Target, a DUF503 domain-containing protein: MTLATLRLELRVGNCESLREKRRRMQAIMSKLRQHFNVSITEDGRIDDPAHALLIVAVVGRTRRDTRETLDRVADAVAAYPRAELLSQVITEV

Starting nanobody, numbered sequentially along the chain: EVQLQASGGGLVQAGGSLRLSCAASRSISSFNRMGWYRQAPGKQRELVASIFRDGSTYYPDSVKGRFAISRDNAENTVYLQMNSLKPEDTAVYYCNTRYPILPAFWGQGTQVTVSS

The predicted pose of the binder on its target:
């Protein structure tokens, strides 16, 4: 059994306000929760209308399984048109 | 660190096809995932295809049905077959295992230009 986390840094361009950034972030987190069996939260930069940090966590049988799940999550984020993925880091516990 | 080199770009007319290659410096069978990305001038870099160890693939809606990613473990190469090309597919194409933080780590891409 393995625990792994994914830290994602995003640029949320074209936002007029912090309220608009929050709407975009809620939308992507909701979509991820619907498609993946993962835990998700924002981690920092809550007051930055141009940037966001997401933390995703998953438990699985193997390091390969957890890494594959997090890679699929990262691909879904990278395909999201209302934000730009700047970096991704996977940490295995 | 693994080195990835994209090649095979060029100039084609709309409706045409191109096949891009991504050569790896070590065995691609050890990678969980390989991805193709593109960036047009003034636009954000975007994922256009991924292939996972189990052979499953992922495509955003903008290229689904037109692009196909595949790999050849014996040649240590990942391919992107691009069909029914449109002018909006014009971009520099890159391959990578992850989304690099620094621009220098993207390496050099291969230019694809689609004329009408």
């Amino acid at each position: 059994m393995t625990l792994a986390t994914l830290r994602l840094e995003l640029r949320v361009g074209n936002c007029e306000s912090l309220r608009e950034k929050r709407r975009r972030m809620q939308a992507i987190m909701s979509k991820l929760r619907q498609h993946f069996n993962v835990s998700i939260t924002e981690d920092g930069r809550i007051d930055d209308p141009a940037h966001a940090l997401l933390i995703v966590a998953v438990v699985g049988r193997t390091r390969r399984d957890t890494r594959e799940t997090l890679d699929r999550v990262a691909d879904a984020v990278a395909a999201y048109p209302r934000a730009e993925l700047l970096s991704q880091v996977i940490t295995e516990v | 660190e693994v080195q990835l080199q994209a090649s095979g770009g060029g100039l084609v007319q709309a409706g045409g096809s191109l096949r891009l290659s991504c050569a790896a410096s070590r065995s691609i069978s050890s990678f969980n995932r390989m991805g193709w990305y593109r960036q047009a001038p003034g636009k954000q870099r975007e994922l256009v295809a991924s292939i996972f160890r189990d052979g499953s693939t992922y495509y955003p809606d903008s290229v689904k049905g037109r692009f196909a990613i595949s790999r050849d473990n014996a040649e240590n190469t990942v391919y992107l077959q691009m069909n029914s090309l449109k002018p909006e597919d014009t971009a520099v194409y890159y391959c990578n295992t992850r989304y690099p933080i620094l621009p220098a780590f993207w390496g050099q891409g291969t230019q694809v230009t689609v004329s009408s």

All structures and binding effects here were inferred by computation, not observed.

## Mutant 1

The binder substitutions were Asp54→Phe in CDR2, with Arg98→Asn and Ile101→Phe in CDR3. On the target's helix, Asp54 had formed a salt bridge with Arg72, and Arg98 another with Asp71 while lying near the like-charged Arg67. Ile101 had rested on target strand residue Ser87.

Predicted affinity after these substitutions stood below that of the baseline, the starting design. No reliable pose emerged. Giving up charge pairing may have hurt, but the effects could not be separated.

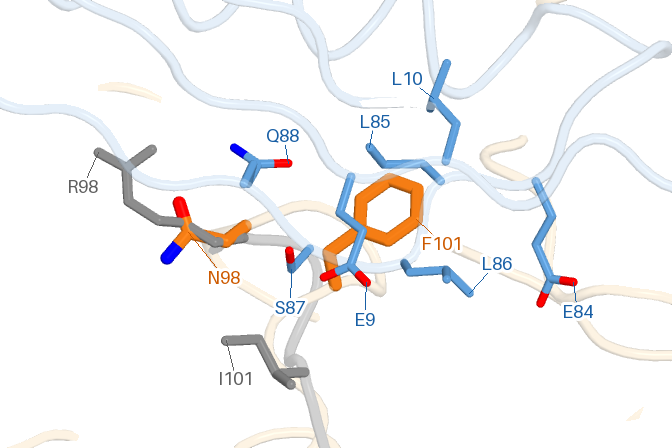
Ile101→Phe and Arg98→Asn with target Glu84 to Gln88, showing old side chains in gray, new ones in orange and target residues in blue. Each close-up shows one of several predicted models, with close polar atoms joined by dashes; the text counts only contacts that most of the models share.

## Mutant 2

This mutant combined Phe52→Thr in CDR2 with Arg98→Lys and Tyr99→Leu in CDR3. Phe52 had lain against target Asp71 and Arg72, and Arg98 had paired with Asp71. Tyr99 had covered target Leu85, Leu86 and Gln88, hydrogen bonding to the Leu85 backbone.

Against the target, the mutant was predicted to perform worse than the baseline. Its placement was uncertain. Lysine preserved the positive charge, so the loss of aromatic surface was a plausible, though unisolated, cause.

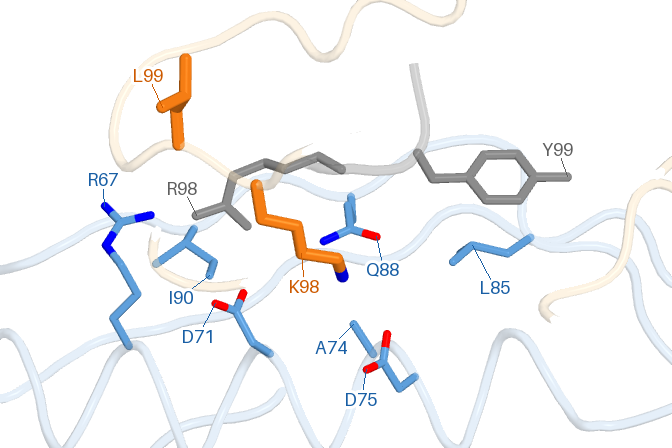
Arg98→Lys and Tyr99→Leu with target Arg67, Asp71, Leu85 and Gln88.

## Mutant 3

Tyr58→Asn altered a CDR2 residue that had touched target Asp75 and Ala79. Tyr99→His altered the ring lying along the target strand at Leu85, Leu86 and Gln88.

With both substitutions, the modelled complex seemed more loosely bound than the baseline, and its geometry was unresolved. Both replacements were smaller and more polar, perhaps a poor match for alanine and leucine surfaces.

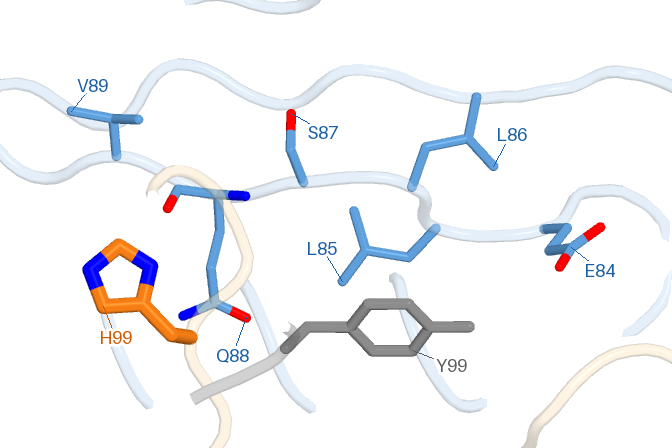
Tyr99→His with target Glu84 to Val89.

## Mutant 4

The only substitution was Pro100→Asn in CDR3, where the proline had made no lasting contact with the target.

Relative to the baseline, computed affinity was raised, and this mutant became the baseline. Asn100 met target Val89 and Ile90 and hydrogen bonded to the Ile90 backbone. Binder Arg98 lost its close approach to target Arg67, and binder Ile101 left target Ser87. Replacing the rigid proline, which cannot donate a hydrogen bond, probably let the loop settle differently along the strand.

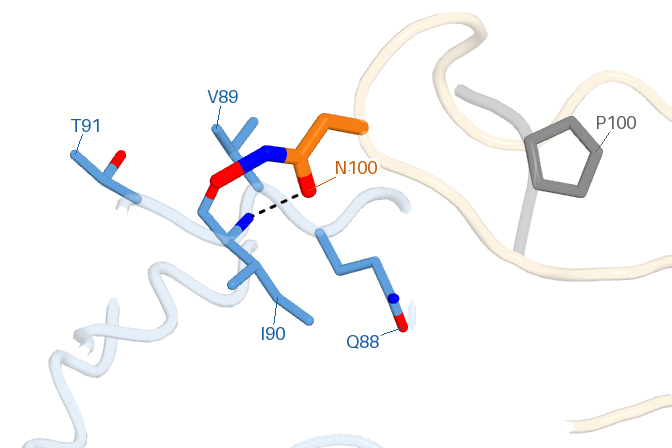
Pro100→Asn with target Gln88, Val89, Ile90 and Thr91.

## Mutant 5

Asn32→Ser and Arg33→Leu in CDR1 accompanied Asn100→Thr. Asn32 had only grazed target Arg67 and Asp71, whereas Arg33 had leaned on Asp71 and formed a salt bridge with Asp75. Asn100 had contacted target Val89 and Ile90.

Once these were in the sequence, expected affinity was far lower than the baseline's. No dependable pose was found. Leucine could not replace arginine's charge beside the aspartates, a likely cost, although the other substitutions may have contributed.

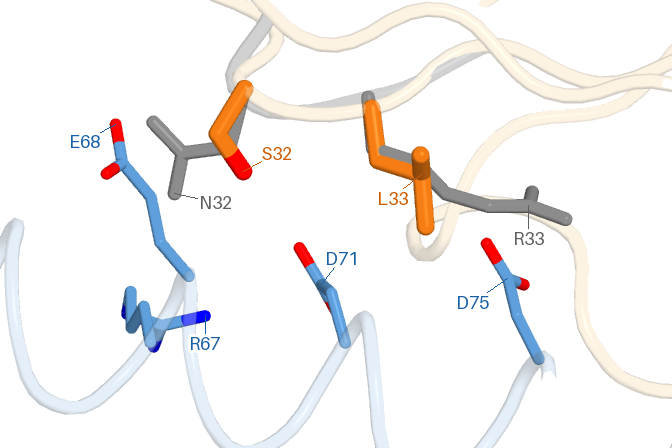
Arg33→Leu and Asn32→Ser with target Arg67, Glu68, Asp71 and Asp75.

## Mutant 6

Asn32→Tyr enlarged a residue that had just brushed target Arg67 and Asp71. Phe52→Tyr added a hydroxyl to the ring lying on target Asp71 and Arg72.

Predicted affinity for the target: greatly worsened from the baseline. The binder could not be placed with confidence, leaving no contacts to explain the drop or assign it to either tyrosine.

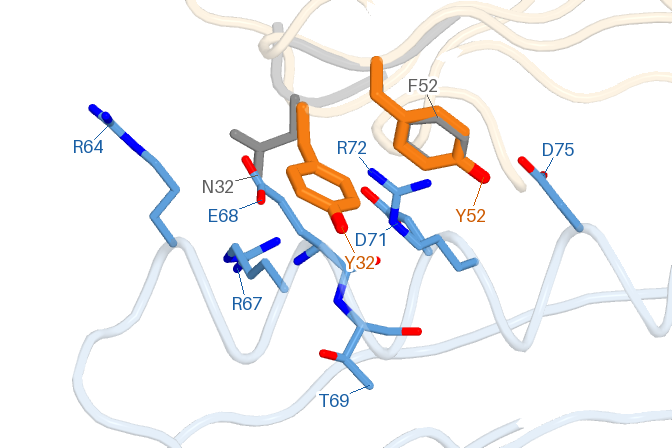
Phe52→Tyr and Asn32→Tyr with target Arg64, Arg67, Asp71, Arg72 and Asp75.

## Mutant 7

Tyr99→Phe removed a hydroxyl from CDR3. In the current baseline, Tyr99 had made only glancing contact with target Arg67.

Computed affinity after the substitution stood about level with the baseline's, and the baseline was kept. Phe99 lay on target Leu85, Leu86 and Gln88, with a backbone hydrogen bond to Gln88, while binder Asn32 settled against target Arg67 and Glu68. The hydroxyl appeared dispensable, though the added contacts brought no clear gain.

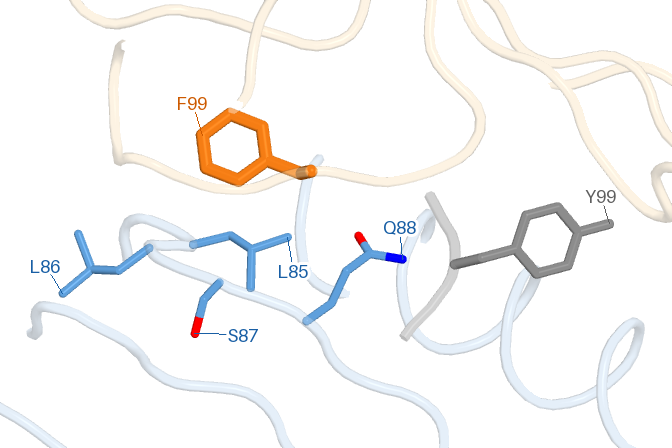
Tyr99→Phe with target Leu85, Leu86, Ser87 and Gln88.

## Mutant 8

Phe52→Leu and Tyr58→Leu replaced CDR2 rings that had faced the target helix, the first at Asp71 and Arg72, the second at Asp75 and Ala79.

Against the target, this mutant was predicted to perform far worse than the baseline. It gave no trustworthy pose. Leucine remained hydrophobic, suggesting that a broad, flat ring mattered at one or both positions.

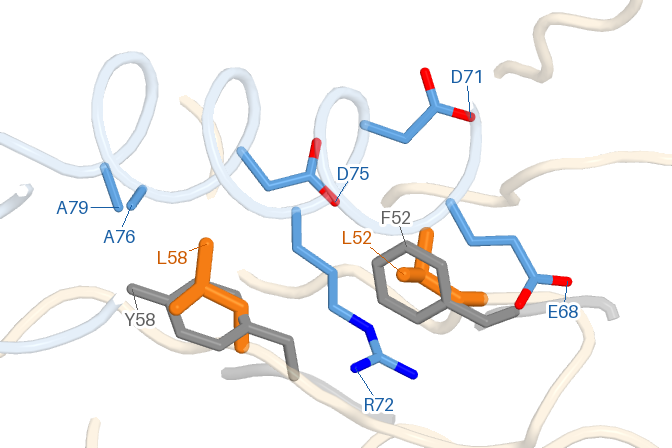
Phe52→Leu and Tyr58→Leu with target Asp71, Arg72, Asp75 and Ala79.

## Mutant 9

Phe52→Tyr was made alone, at the ring resting on target Asp71 and Arg72.

With this substitution, the modelled complex seemed much more loosely bound than the baseline, and its arrangement was uncertain. In this sequence the hydroxyl alone sufficed for the loss, possibly because the surrounding loop held the ring where a polar tip could not be accommodated.

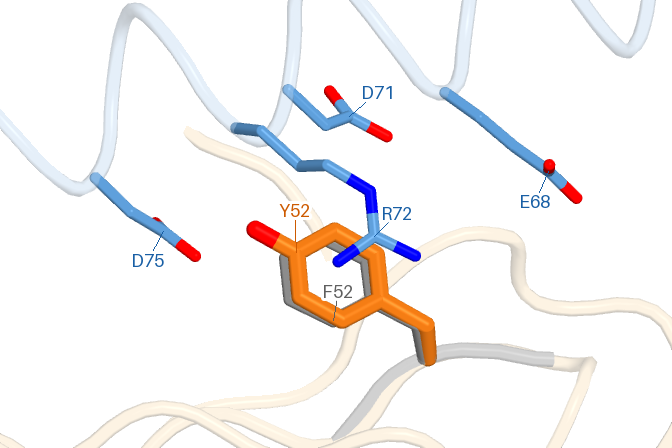
Phe52→Tyr with target Glu68, Asp71, Arg72 and Asp75.

## Mutant 10

CDR2 received Phe52→Trp, Arg53→Gly and Tyr58→Glu. On the target, Phe52 had covered Asp71 and Arg72, Arg53 had pressed against the like-charged Arg64, and Tyr58 had touched Asp75 and Ala79.

Relative to the baseline, predicted affinity was sharply lowered. No pose could be trusted. Tryptophan's bulk, glycine's flexibility or repulsion between Glu58 and target Asp75 could each have contributed.

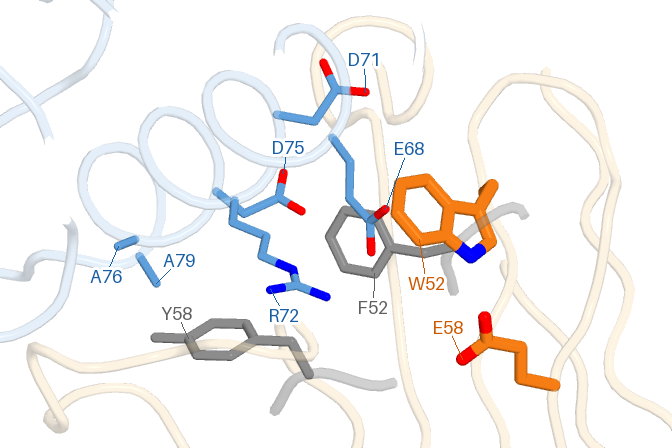
Phe52→Trp and Tyr58→Glu with target Asp71, Arg72, Asp75 and Ala79.

## Mutant 11

Phe52→Ile put a branched aliphatic side chain in place of the ring on target Asp71 and Arg72.

Once isoleucine was in the sequence, expected affinity was far lower than the baseline's, and the docking was unresolved. Hydrophobicity alone seemed insufficient here. A flat ring probably lay better along the helix's long charged side chains.

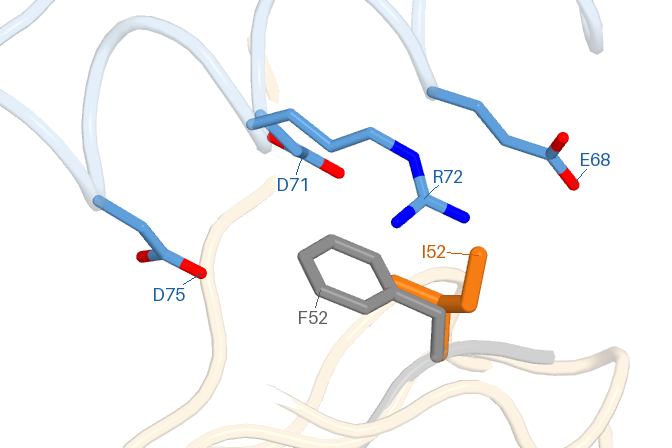
Phe52→Ile with target Glu68, Asp71, Arg72 and Asp75.

## Mutant 12

The substitutions were Asn32→Tyr, Arg53→Tyr and Asp54→Ser. Asn32 had skimmed target Arg67 and Asp71, Arg53 had sat against target Arg64, and Asp54 had formed a salt bridge with target Arg72.

Predicted affinity for the target: improved over the baseline. All three substitutions were carried forward. In a shifted pose, Tyr32 lay against target Arg64 and Arg67, Tyr53 touched and hydrogen bonded to Arg64, and Ser54 hydrogen bonded to Glu68 through backbone and side chain. Binder Phe52 also reached target Glu68 and Asp75, and binder Tyr99 gained a backbone hydrogen bond to Gln88.

Tyrosine can stack on arginine without repelling it, and serine can approach glutamate more easily than aspartate can. These advantages may have outweighed the lost salt bridge, but no substitution could be credited individually.

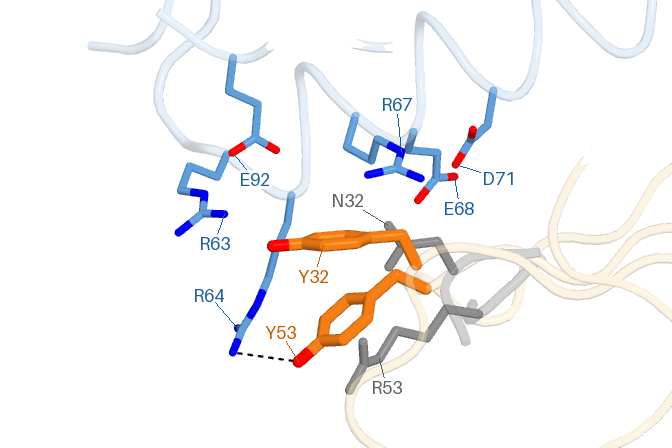
Asn32→Tyr and Arg53→Tyr with target Arg63, Arg64, Arg67 and Glu68.

## Mutant 13

Tyr53→Arg was combined with Arg98→Trp and Tyr99→Arg. Tyr53 had hydrogen bonded to target Arg64, and Arg98 had rested on target Gln88. Tyr99 had covered target Leu85 and Leu86, its backbone bonding to Gln88.

Computed affinity after these substitutions stood far below the baseline's. The binder's position was indeterminate. Returning positive charge beside Arg64, placing it on the leucines and adding bulk by Gln88 were all possible costs.

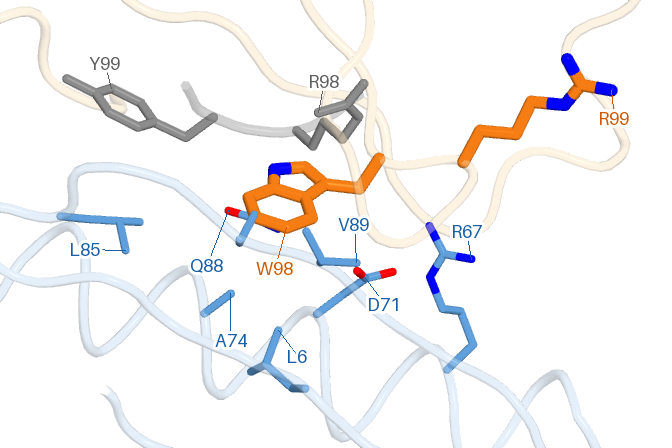
Arg98→Trp and Tyr99→Arg with target Arg67, Asp71, Leu85 and Gln88.

## Mutant 14

This mutant carried Tyr32→Asn, Tyr53→Arg and Asn100→Gly. Tyr32 had contacted target Arg64 and Arg67, and Tyr53 had bonded to Arg64. Asn100 had by now only brushed target Leu86 and Ser87.

Against the target, the mutant was predicted to perform much worse than the baseline. The pose moved: Asn32 merely grazed target Arg67 and Asp71, Arg53 again neared Arg64, and Gly100 scarcely reached Arg67. Binder Phe52 left target Asp75, Tyr99 left Leu85, and Ser54 lost its backbone bond to Glu68. New contacts from binder Leu47, Tyr58 and Arg98 apparently did not compensate. This fitted a role for the tyrosines, although glycine may also have loosened CDR3.

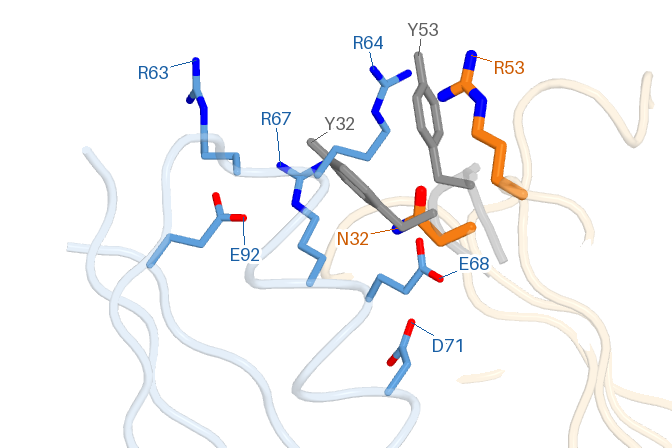
Tyr32→Asn and Tyr53→Arg with target Arg63, Arg64, Arg67 and Asp71.

## Mutant 15

Phe52→Tyr was paired with Tyr99→Phe. Phe52 had spanned target Glu68, Asp71, Arg72 and Asp75. Tyr99 had lain on target Leu85 and Leu86, with a backbone hydrogen bond to Gln88.

With both substitutions, the modelled complex seemed more tightly bound than the baseline, which this mutant replaced. Both rings kept their contacts, and Tyr52 added a hydrogen bond to target Asp75. Because Phe52→Tyr had been strongly disfavored in mutant 9, the pose adopted in mutant 12 may have given its hydroxyl a partner. Phe99, neutral earlier, could also have contributed in this setting.

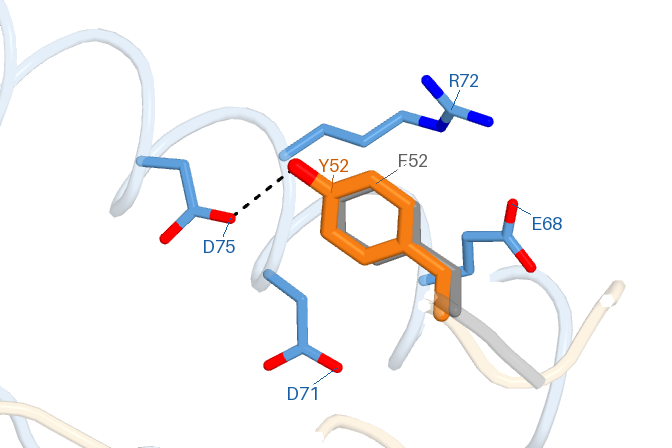
Phe52→Tyr with target Glu68, Asp71, Arg72 and Asp75.

## Mutant 16

Ile101→Leu changed the branching of a CDR3 residue that had rested on target Leu86 and formed a backbone-to-backbone hydrogen bond with it.

Relative to the baseline, predicted affinity was lowered. Leu101 held no persistent target contact. Isoleucine's β-branch favors an extended backbone and may have kept the loop aligned with the target strand.

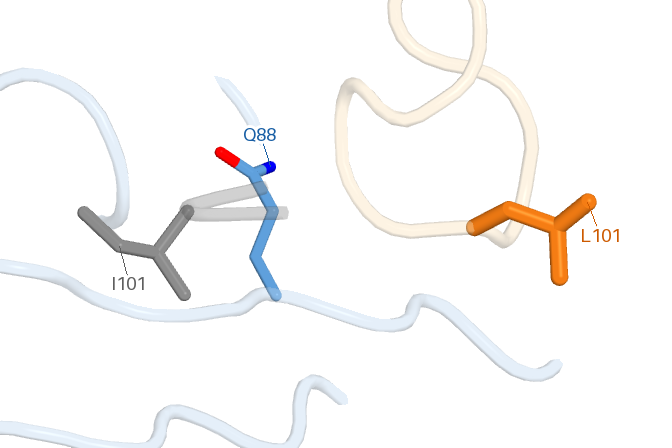
Ile101→Leu with target Gln88.

## Mutant 17

The substitutions were Arg33→Pro and Tyr52→Arg. Arg33 had touched target Asp71 and formed a salt bridge with Asp75. Tyr52 had spanned target Glu68, Asp71, Arg72 and Asp75, hydrogen bonding to the last.

Once both were in the sequence, expected affinity was far lower than the baseline's. No credible pose emerged. Proline removed a charge and may have distorted CDR1, while arginine at 52 apparently could not make up for that and the missing ring.

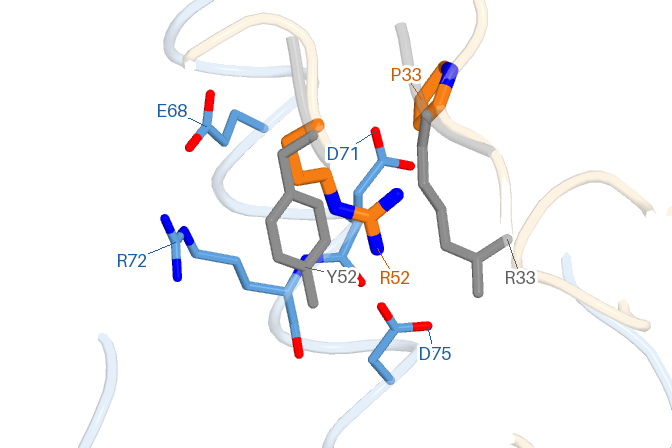
Tyr52→Arg and Arg33→Pro with target Glu68, Asp71, Arg72 and Asp75.

## What the predictions favored

The best design was mutant 15: EVQLQASGGGLVQAGGSLRLSCAASRSISSFYRMGWYRQAPGKQRELVASIYYSGSTYYPDSVKGRFAISRDNAENTVYLQMNSLKPEDTAVYYCNTRFNILPAFWGQGTQVTVSS

It carried Asn32→Tyr, Phe52→Tyr, Arg53→Tyr, Asp54→Ser, Tyr99→Phe and Pro100→Asn. Its interface was confidently modelled, and its predicted binding was far better than the starting design's.

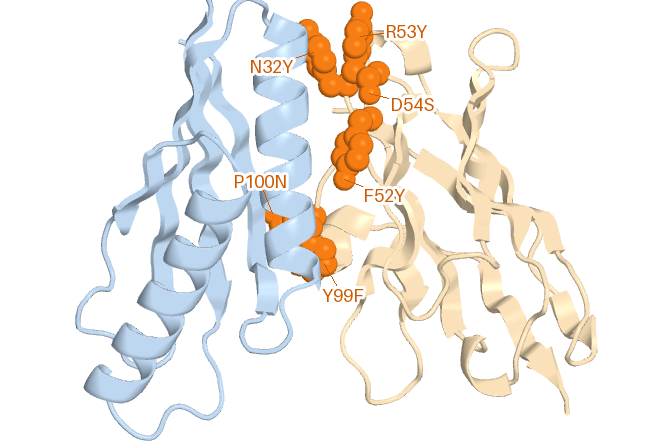
The final complex, with the target pale blue, the binder pale orange and side chains differing from the start as orange spheres.

Along the target helix, the predictions favored uncharged aromatics against the arginines, with binder Tyr32 on Arg63, Arg64 and Arg67, and Tyr53 on Arg64. The acidic residues took hydrogen bond donors and positive charge. Binder Ser54 and Ser56 bonded to Glu68, with Ser56 also reaching Arg72, while Arg33, Ser50 and Tyr52 converged on Asp75. Position 52 favored a six-membered ring, with tyrosine preferred only alongside the other substitutions.

Along the target strand, the predictions favored hydrophobic side chains and backbone pairing. Binder Phe99 covered Leu85 and Leu86 and bonded through its backbone to Gln88, and Ile101 paired with Leu86. Binder Arg98 rested on Gln88, and framework Gln44 bonded to Glu84. Asparagine was preferred to proline at 100, although it made no steady contact in the final complex.

The clearest substitutions to avoid were isoleucine at 52, leucine at 101, and tyrosine at 52 without its supporting changes. Removing Arg33, replacing Arg98 or Tyr58, restoring Arg53, or putting leucine, histidine or arginine at 99 also accompanied weaker predicted binding, but only in combinations, so those cautions were less certain.